Mutational analysis of a nanobody against a DUF4177 domain-containing protein

The target was a DUF4177 domain-containing protein from Alphaproteobacteria: MSLKTGRVFGTVTAAKEHFTLILNGQELKQAFAGDDLADICAIYEDYCAKTGWVLPSSPVSFYPTHDRGPGYTTRCYGVTFEDGTTGNFSLEKALRAIAA

The starting nanobody, numbered sequentially along its chain, was: EVQLQASGGGLVQAGGSLRLSCAASGRTRGILGTAWFRQAPGKEREFVTAIRWFMDSTSYTDSVKGRFTISRDNAKNTVYLEMNSLKPEDTAVYYCATSTRLIPYKRKSPSAYDYWGQGTQVTVSS

Predicted complex (target, then binder):
Amino acid sequence: MSLKTGRVFGTVTAAKEHFTLILNGQELKQAFAGDDLADICAIYEDYCAKTGWVLPSSPVSFYPTHDRGPGYTTRCYGVTFEDGTTGNFSLEKALRAIAA
Amino acid sequence: EVQLQASGGGLVQAGGSLRLSCAASGRTRGILGTAWFRQAPGKEREFVTAIRWFMDSTSYTDSVKGRFTISRDNAKNTVYLEMNSLKPEDTAVYYCATSTRLIPYKRKSPSAYDYWGQGTQVTVSS
Repeated sequence: MSLKTGRVFGTVTAAKEHFTLILNGQELKQAFAGDDLADICAIYEDYCAKTGWVLPSSPVSFYPTHDRGPGYTTRCYGVTFEDGTTGNFSLEKALRAIAA
Repeated sequence: EVQLQASGGGLVQAGGSLRLSCAASGRTRGILGTAWFRQAPGKEREFVTAIRWFMDSTSYTDSVKGRFTISRDNAKNTVYLEMNSLKPEDTAVYYCATSTRLIPYKRKSPSAYDYWGQGTQVTVSS
């Protein structure tokens, strides 16, 4: 699996480990920066391309946040768009979509 | 640290074409956007065009739309500006600049960019 940042993963598990460390290493709602931001942008772009998801506008920040489901809360990547709207995405779902 | 080298400027007659290059070196992995600005004598530096790393989204100042095209070659860490139908009012020093932040589509200020090249002179004669 190759990102447009030039980072290459030999397995989906290696990619999951990389992005899990990024996600868990940052305080909630604190925006990512630098190389981590570039890698997150690349994976989100691939996810959006694979799923055909239409974005409301261009992303302007990514940060750790929570997604709430029935009886649980899961740490995920949050995104804020230029028009002020927000979204999130699951690392697991993104990697499954890209690997399919 | 990112170093930028702008090149491809020169003297051309009105209606002519030029291709500028902005080659990046150093810590290029974190570059998330590249823009061209220009500065004519006695004028302030003005935004010309940008390409954002995310989806290669582009924006152009109105006076160059349809004449200029920005593009990116990831393998060479280079951004190009193809300038067609050049006019004397395009005469300026052209600067490329990069950002390591996500740049909103509407943001055209020089302060959005972290690293700057030395510039390349474009002169368009009538």

All structures and binding effects described here were predicted by computation, and none was measured.

The first variant, Trp53→Phe, altered a CDR2 residue that formed a backbone hydrogen bond with target Lys4. It ranked far higher and became the working design. The bond survived, while binder Arg29 gained packing against target Thr5 and binder Leu32 against target Cys41. The smaller ring may have let the neighbouring CDR1 settle closer.

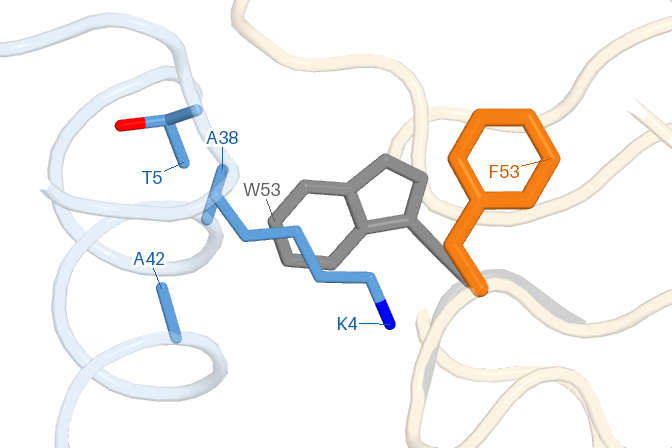
Trp53→Phe near target Lys4, Thr5, Ala38 and Ala42, with the old side chain gray, the new one orange and target residues blue. Here and below, any dashes link polar atoms that lie close in one sampled model; a bond that most other predictions lack is treated as absent in the text.

Arg29→Lys/Arg52→Asp/Phe54→Val spanned CDR1 and CDR2. Arg29 had touched target Thr5 and Asp35, Arg52 had no stable partner, and Phe54 had lain against target Cys41, Tyr44, Glu45, Leu55 and Pro59. The variant ranked far lower and could not be placed reliably on the target. Valine was probably too small to replace the ring, although the other mutations may have contributed.

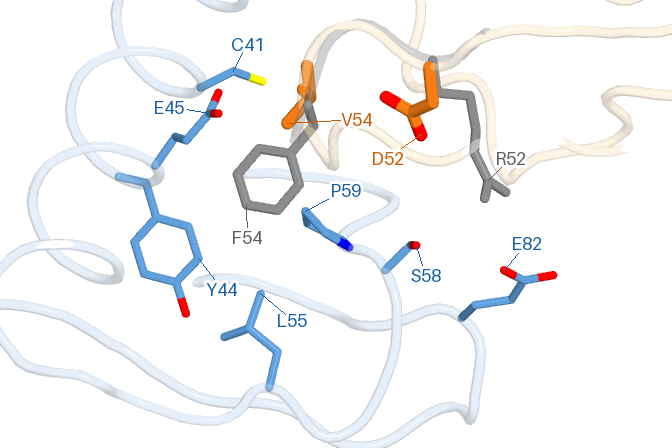
Phe54→Val and Arg52→Asp, overlaid on the earlier pose, near target Tyr44, Leu55, Pro59 and Glu82.

Thr100→Asn replaced a CDR3 residue that only grazed target Leu37. The rank was essentially unchanged, and the mutation was set aside. Asn100 formed a hydrogen bond between its backbone and that of target Gly34, and binder Arg52 engaged target Ser58 and Glu82. However, binder Phe53 and Asp56 lost their bonds to target Lys4, so gains and losses may have cancelled.

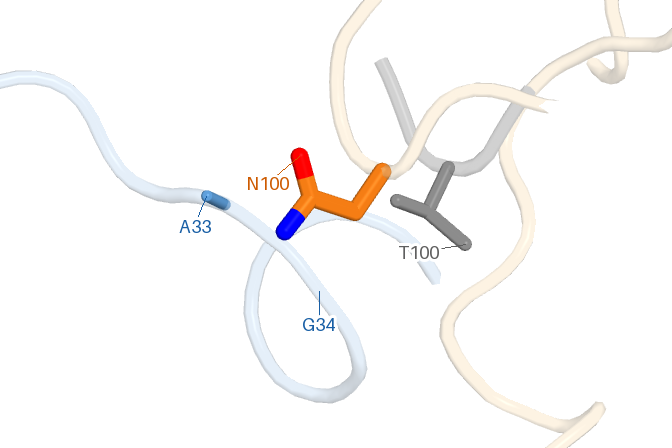
Thr100→Asn beside target Ala33 and Gly34.

Further along CDR3, Lys106→Arg changed a residue with a backbone hydrogen bond to target Glu82. This variant ranked level with the working design and was not retained. Arginine kept the positive charge but only brushed the glutamate, suggesting that the bond mattered little.

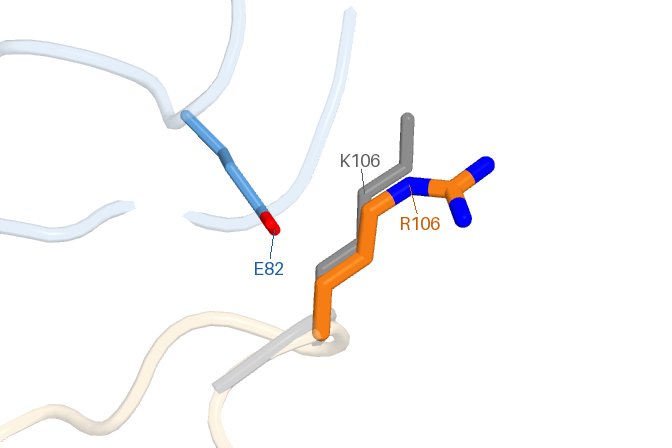
Lys106→Arg beside target Glu82.

In Met55→Arg/Thr100→Asn/Ile103→Val, the CDR2 methionine had met target Glu45 through packing and a backbone hydrogen bond, whereas Thr100 had skimmed target Leu37 and Ile103 had no lasting contact. The combination ranked higher and was carried forward. Arg55 kept the methionine's contacts and also reached target Leu55, Asn100 again bonded to target Gly34, and binder Arg52 formed a salt bridge with target Glu82 and a hydrogen bond to the backbone of target Pro59. A positive charge near target Glu45 may have helped. Since Thr100→Asn alone had been neutral, the gain presumably needed at least one of its companions.

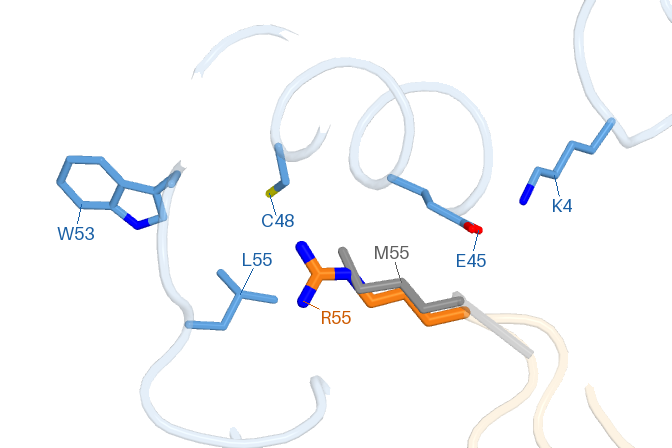
Met55→Arg among target Lys4, Glu45, Cys48, Trp53 and Leu55.

Lys106→Tyr replaced a lysine that by now had only marginal contact with target Glu82. It ranked lower. Tyrosine touched the glutamate just as lightly, and binder Arg52 lost its bond to target Pro59. Given that arginine had been tolerated, a positive charge may be useful here, though the direct contacts did not explain the difference.

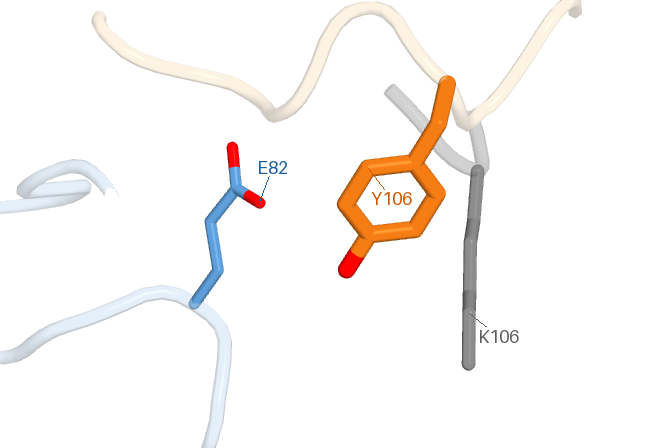
Lys106→Tyr near target Glu82, with the old binder overlaid on the new pose.

Arg55→Lys/Leu102→Tyr/Pro104→Asn changed the arginine lying against target Glu45 and Leu55, together with two CDR3 residues. Leu102 had nestled against target Cys41, Val60 and Phe62, and Pro104 against the same valine. The variant ranked far lower, and its modelled placement was uncertain. Disruption of the hydrophobic CDR3 contacts was a plausible cause, but no single mutation could be blamed.

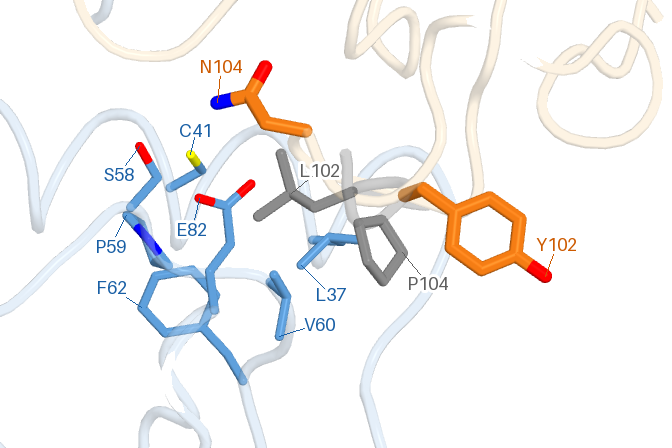
Leu102→Tyr and Pro104→Asn near target Leu37, Cys41, Val60, Phe62 and Glu82.

Phe54→Asn/Leu102→Gly/Tyr105→Phe altered the ring covering target Tyr44, Glu45, Leu55 and Pro59, the same CDR3 leucine, and a tyrosine that packed against target Glu82 and shared a backbone hydrogen bond with it. This combination also ranked far lower, with no dependable model of the complex. Removing two large hydrophobic side chains together probably left too little surface to bury.

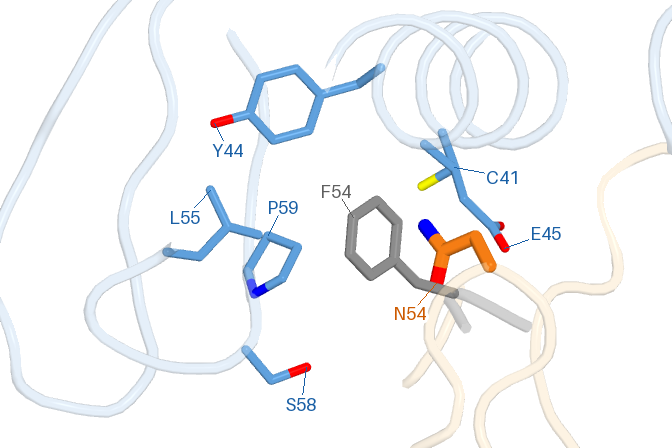
Phe54→Asn, overlaid on the earlier pose, near target Tyr44, Glu45, Leu55 and Pro59.

Pro104→Tyr exchanged only the proline resting on target Val60, and it ranked lower. Tyrosine gave up that packing for a glancing contact with target Glu82. Binder Phe53 gained contacts, but binder Gly30, Leu32 and Arg52 each lost some, suggesting that the bulkier residue shifted the loops on the target.

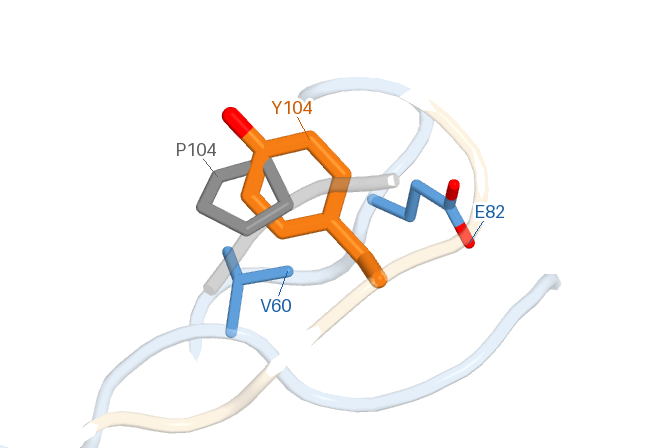
Pro104→Tyr beside target Val60 and Glu82.

Gly33→Ser added a small side chain at a CDR1 position with no consistent target contact. The variant ranked higher and became the working design. Serine likewise stayed off the target, but binder Phe53 regained its backbone hydrogen bond to target Lys4 and packed against target Lys4 and Thr5. Binder Leu32 meanwhile lost target Cys41, and binder Arg52 its bond to target Pro59. The benefit was presumably indirect, perhaps because serine restricted a flexible backbone.

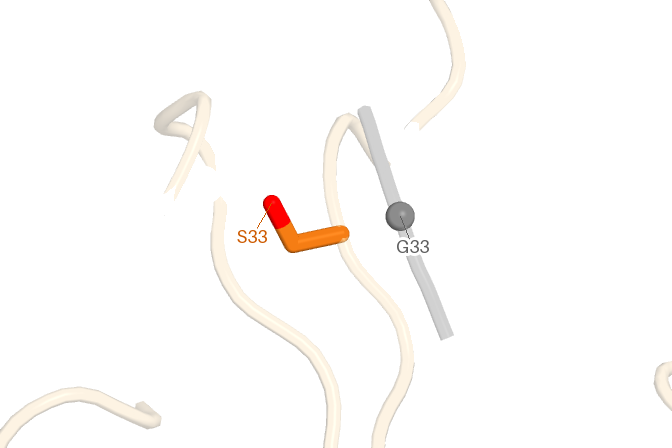
Gly33→Ser, with no target residue near enough to be drawn.

Arg52→His replaced the CDR2 arginine that now hydrogen-bonded to target Ser58 and formed a salt bridge with target Glu82. The result ranked lower. Histidine held neither partner, and binder Tyr105 lost its packing against the glutamate. The shorter, largely neutral side chain probably lacked both the reach and the charge for this site.

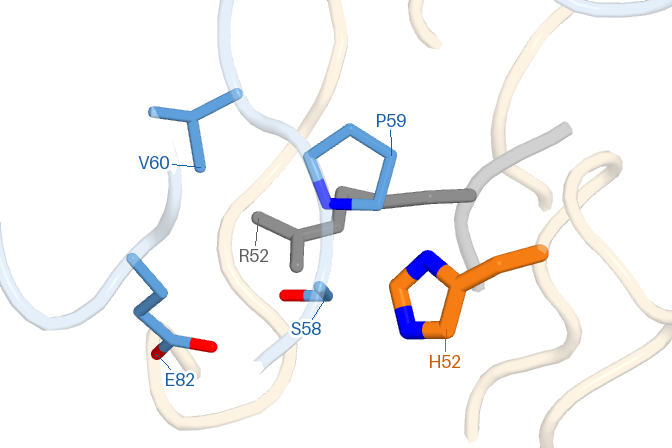
Arg52→His near target Ser58, Pro59, Val60 and Glu82.

Leu102→Glu put an acid in place of the leucine lodged among target Leu37, Cys41, Val60 and Phe62. It ranked far lower, and no reliable arrangement of the complex emerged. A carboxylate there would likely have to shed water without finding a compensating partner.

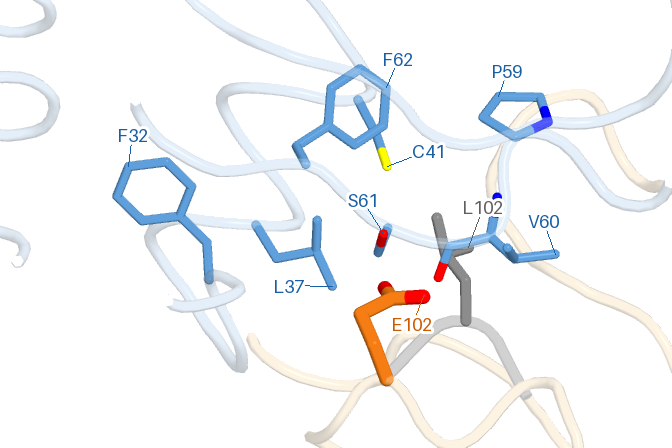
Leu102→Glu, overlaid on the earlier pose, among target Leu37, Cys41, Val60 and Phe62.

Leu102→Ala shortened the side chain in that same hydrophobic patch while keeping it nonpolar. This too ranked far lower. Alanine reached only target Val60, and binder Leu32, Phe53 and Arg101 also lost packing. Avoiding charge was apparently insufficient, and the site also needed to be filled.

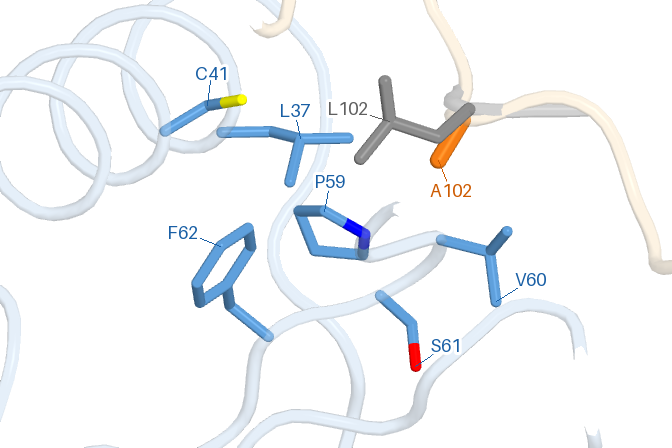
Leu102→Ala among target Leu37, Cys41, Val60 and Phe62.

Arg29→Tyr/Arg52→Tyr/Arg55→Ser exchanged three arginines. The first had touched target Thr5 and Asp35 while sitting near the like charge of target Arg7, the second had held target Ser58 and Glu82, and the third had lain against target Glu45. The variant ranked far lower. Tyr29 hydrogen-bonded to target Thr5, Arg7 and Asp39, but Tyr52 found no stable partner and Ser55 kept only the backbone bond. The CDR2 losses, including positive charge near the target's glutamates, may have outweighed the new CDR1 contacts.

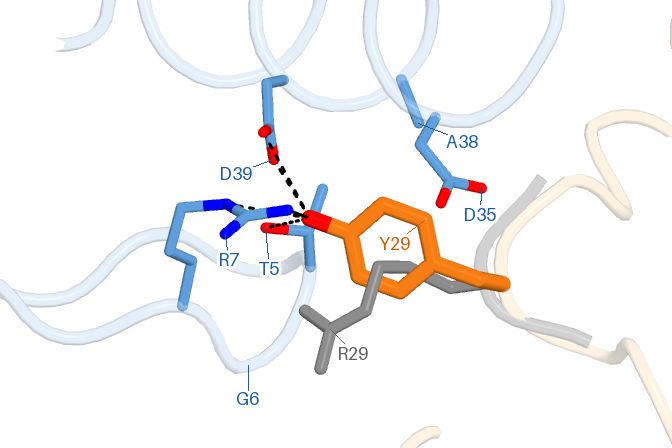
Arg29→Tyr near target Thr5, Arg7, Asp35 and Asp39.

Pro104→Leu substituted a larger aliphatic residue for the proline on target Val60. It ranked far below the working design. Leucine made no persistent contact, and binder Val103 met the target valine instead. This suggested a rearranged CDR3, in which hydrophobicity alone could not replace proline's shape.

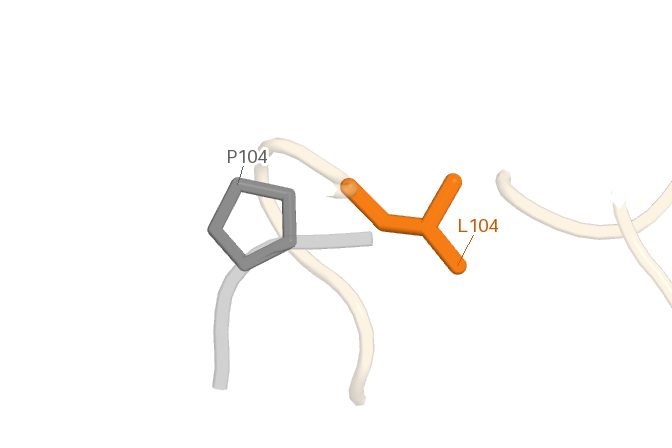
Pro104→Leu, with the old binder overlaid on the new pose and no target residue near enough to be drawn.

Pro104→Asn, now on its own, placed a small polar residue at the same contact with target Val60. The variant ranked lower. Asparagine packed against both target Val60 and Glu82, although binder Tyr105 lost its packing on the latter. Because the rank fell even with the valine contact preserved, proline's constraint on the backbone probably mattered in itself.

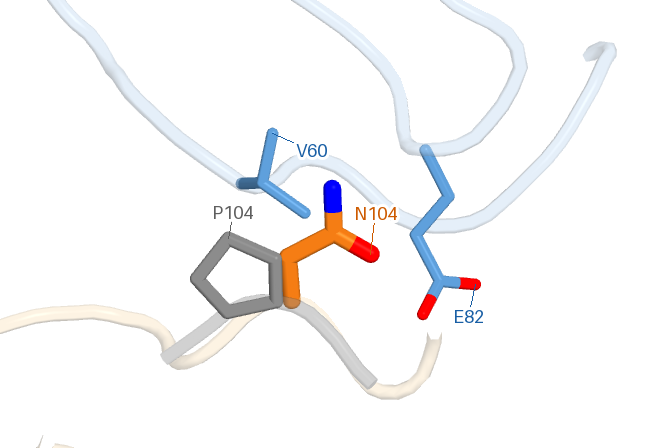
Pro104→Asn beside target Val60 and Glu82.

In Leu32→Arg/Asn100→Glu/Tyr105→Arg, the leucine had covered target Gly34, Leu37 and Ala38, the asparagine had bonded to the backbone of that glycine, and the tyrosine had engaged target Glu82. Together the mutations ranked lower. Arg105 added a salt bridge to target Glu82 and Glu100 kept the backbone bond, but Arg32 lost the glycine and binder Phe53 parted from target Lys4 and Thr5. The added ion pair seemingly did not repay those losses, though the individual effects could not be separated.

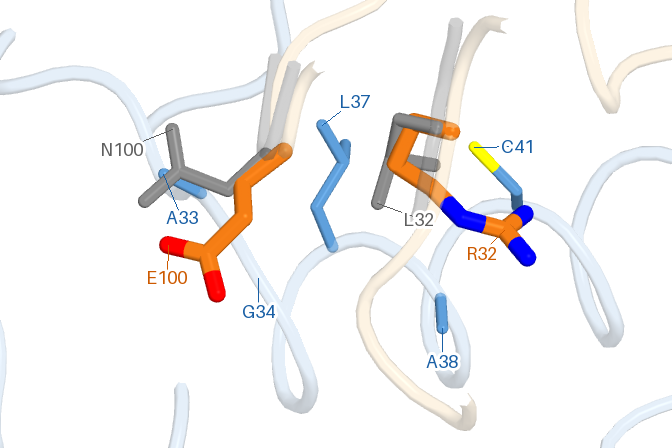
Leu32→Arg and Asn100→Glu near target Ala33, Gly34, Leu37 and Ala38.

Arg101→Leu changed a CDR3 residue that leaned on target Ala33. It ranked about the same and was not adopted. Leucine preserved the contact, which therefore probably depended on the side chain's hydrocarbon portion more than its charge.

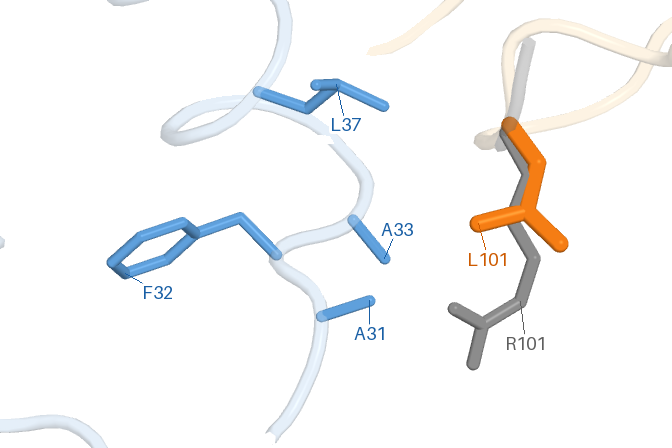
Arg101→Leu near target Ala31, Phe32, Ala33 and Leu37.

Leu102→Tyr, by itself, introduced an aromatic ring where leucine met target Leu37, Cys41, Val60 and Phe62. The variant ranked far lower. Tyrosine retained only the cysteine and valine, and binder Arg52 lost its hydrogen bond to target Ser58. Taken with the glutamate and alanine results, this suggested a site selective for size and shape as well as nonpolar character.

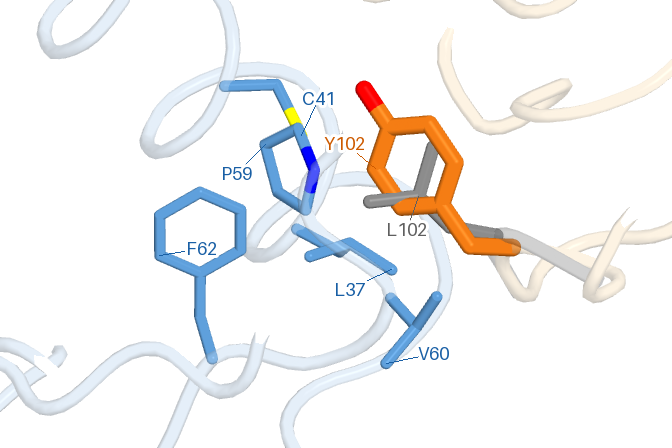
Leu102→Tyr among target Leu37, Cys41, Val60 and Phe62.

The best design overall carried Gly33→Ser/Trp53→Phe/Met55→Arg/Thr100→Asn/Ile103→Val. It ranked far higher than the starting nanobody, and its interface was predicted with confidence.

Its sequence was: EVQLQASGGGLVQAGGSLRLSCAASGRTRGILSTAWFRQAPGKEREFVTAIRFFRDSTSYTDSVKGRFTISRDNAKNTVYLEMNSLKPEDTAVYYCATSNRLVPYKRKSPSAYDYWGQGTQVTVSS

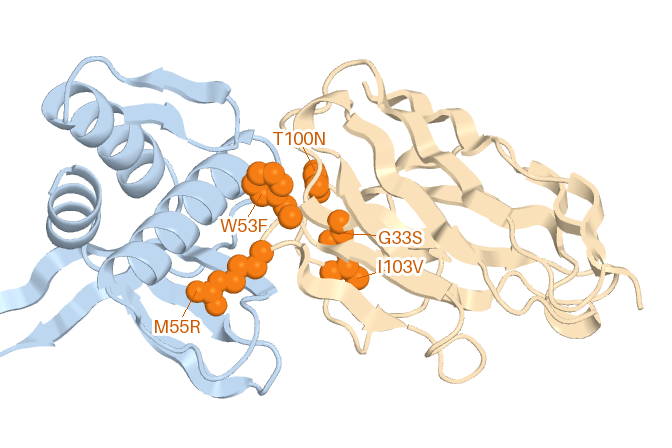
The final complex, with the target pale blue, the binder pale orange and side chains that differ from the start as orange spheres.

Against this target, the predictions favoured a binder that fitted two neighbouring, largely hydrophobic patches. The clearest preference was for leucine at binder position 102, against target Leu37, Cys41, Val60 and Phe62. Binder Phe54 covered the patch around target Tyr44, Leu55 and Pro59, although the case for its ring rested on combined mutations. Phenylalanine was strongly preferred to tryptophan at binder position 53, where it came to lie among target Lys4, Thr5, Ala38 and Cys41. Binder Pro104 and Ser33 were also favoured, probably for their influence on loop shape.

Around this core, the predictions favoured arginine at binder position 52 to pair with target Glu82 and, less certainly, arginine at 55 and a basic residue at 106. Binder positions 100 and 101 each tolerated a substitution. The changes to avoid were an acidic, small or aromatic residue at 102, replacement of Pro104, and removal of Arg52. New hydrogen bonds or salt bridges elsewhere did not improve predicted binding when they came with the loss of the contacts made by binder Arg52 or, after Ser33 was in place, by binder Phe53.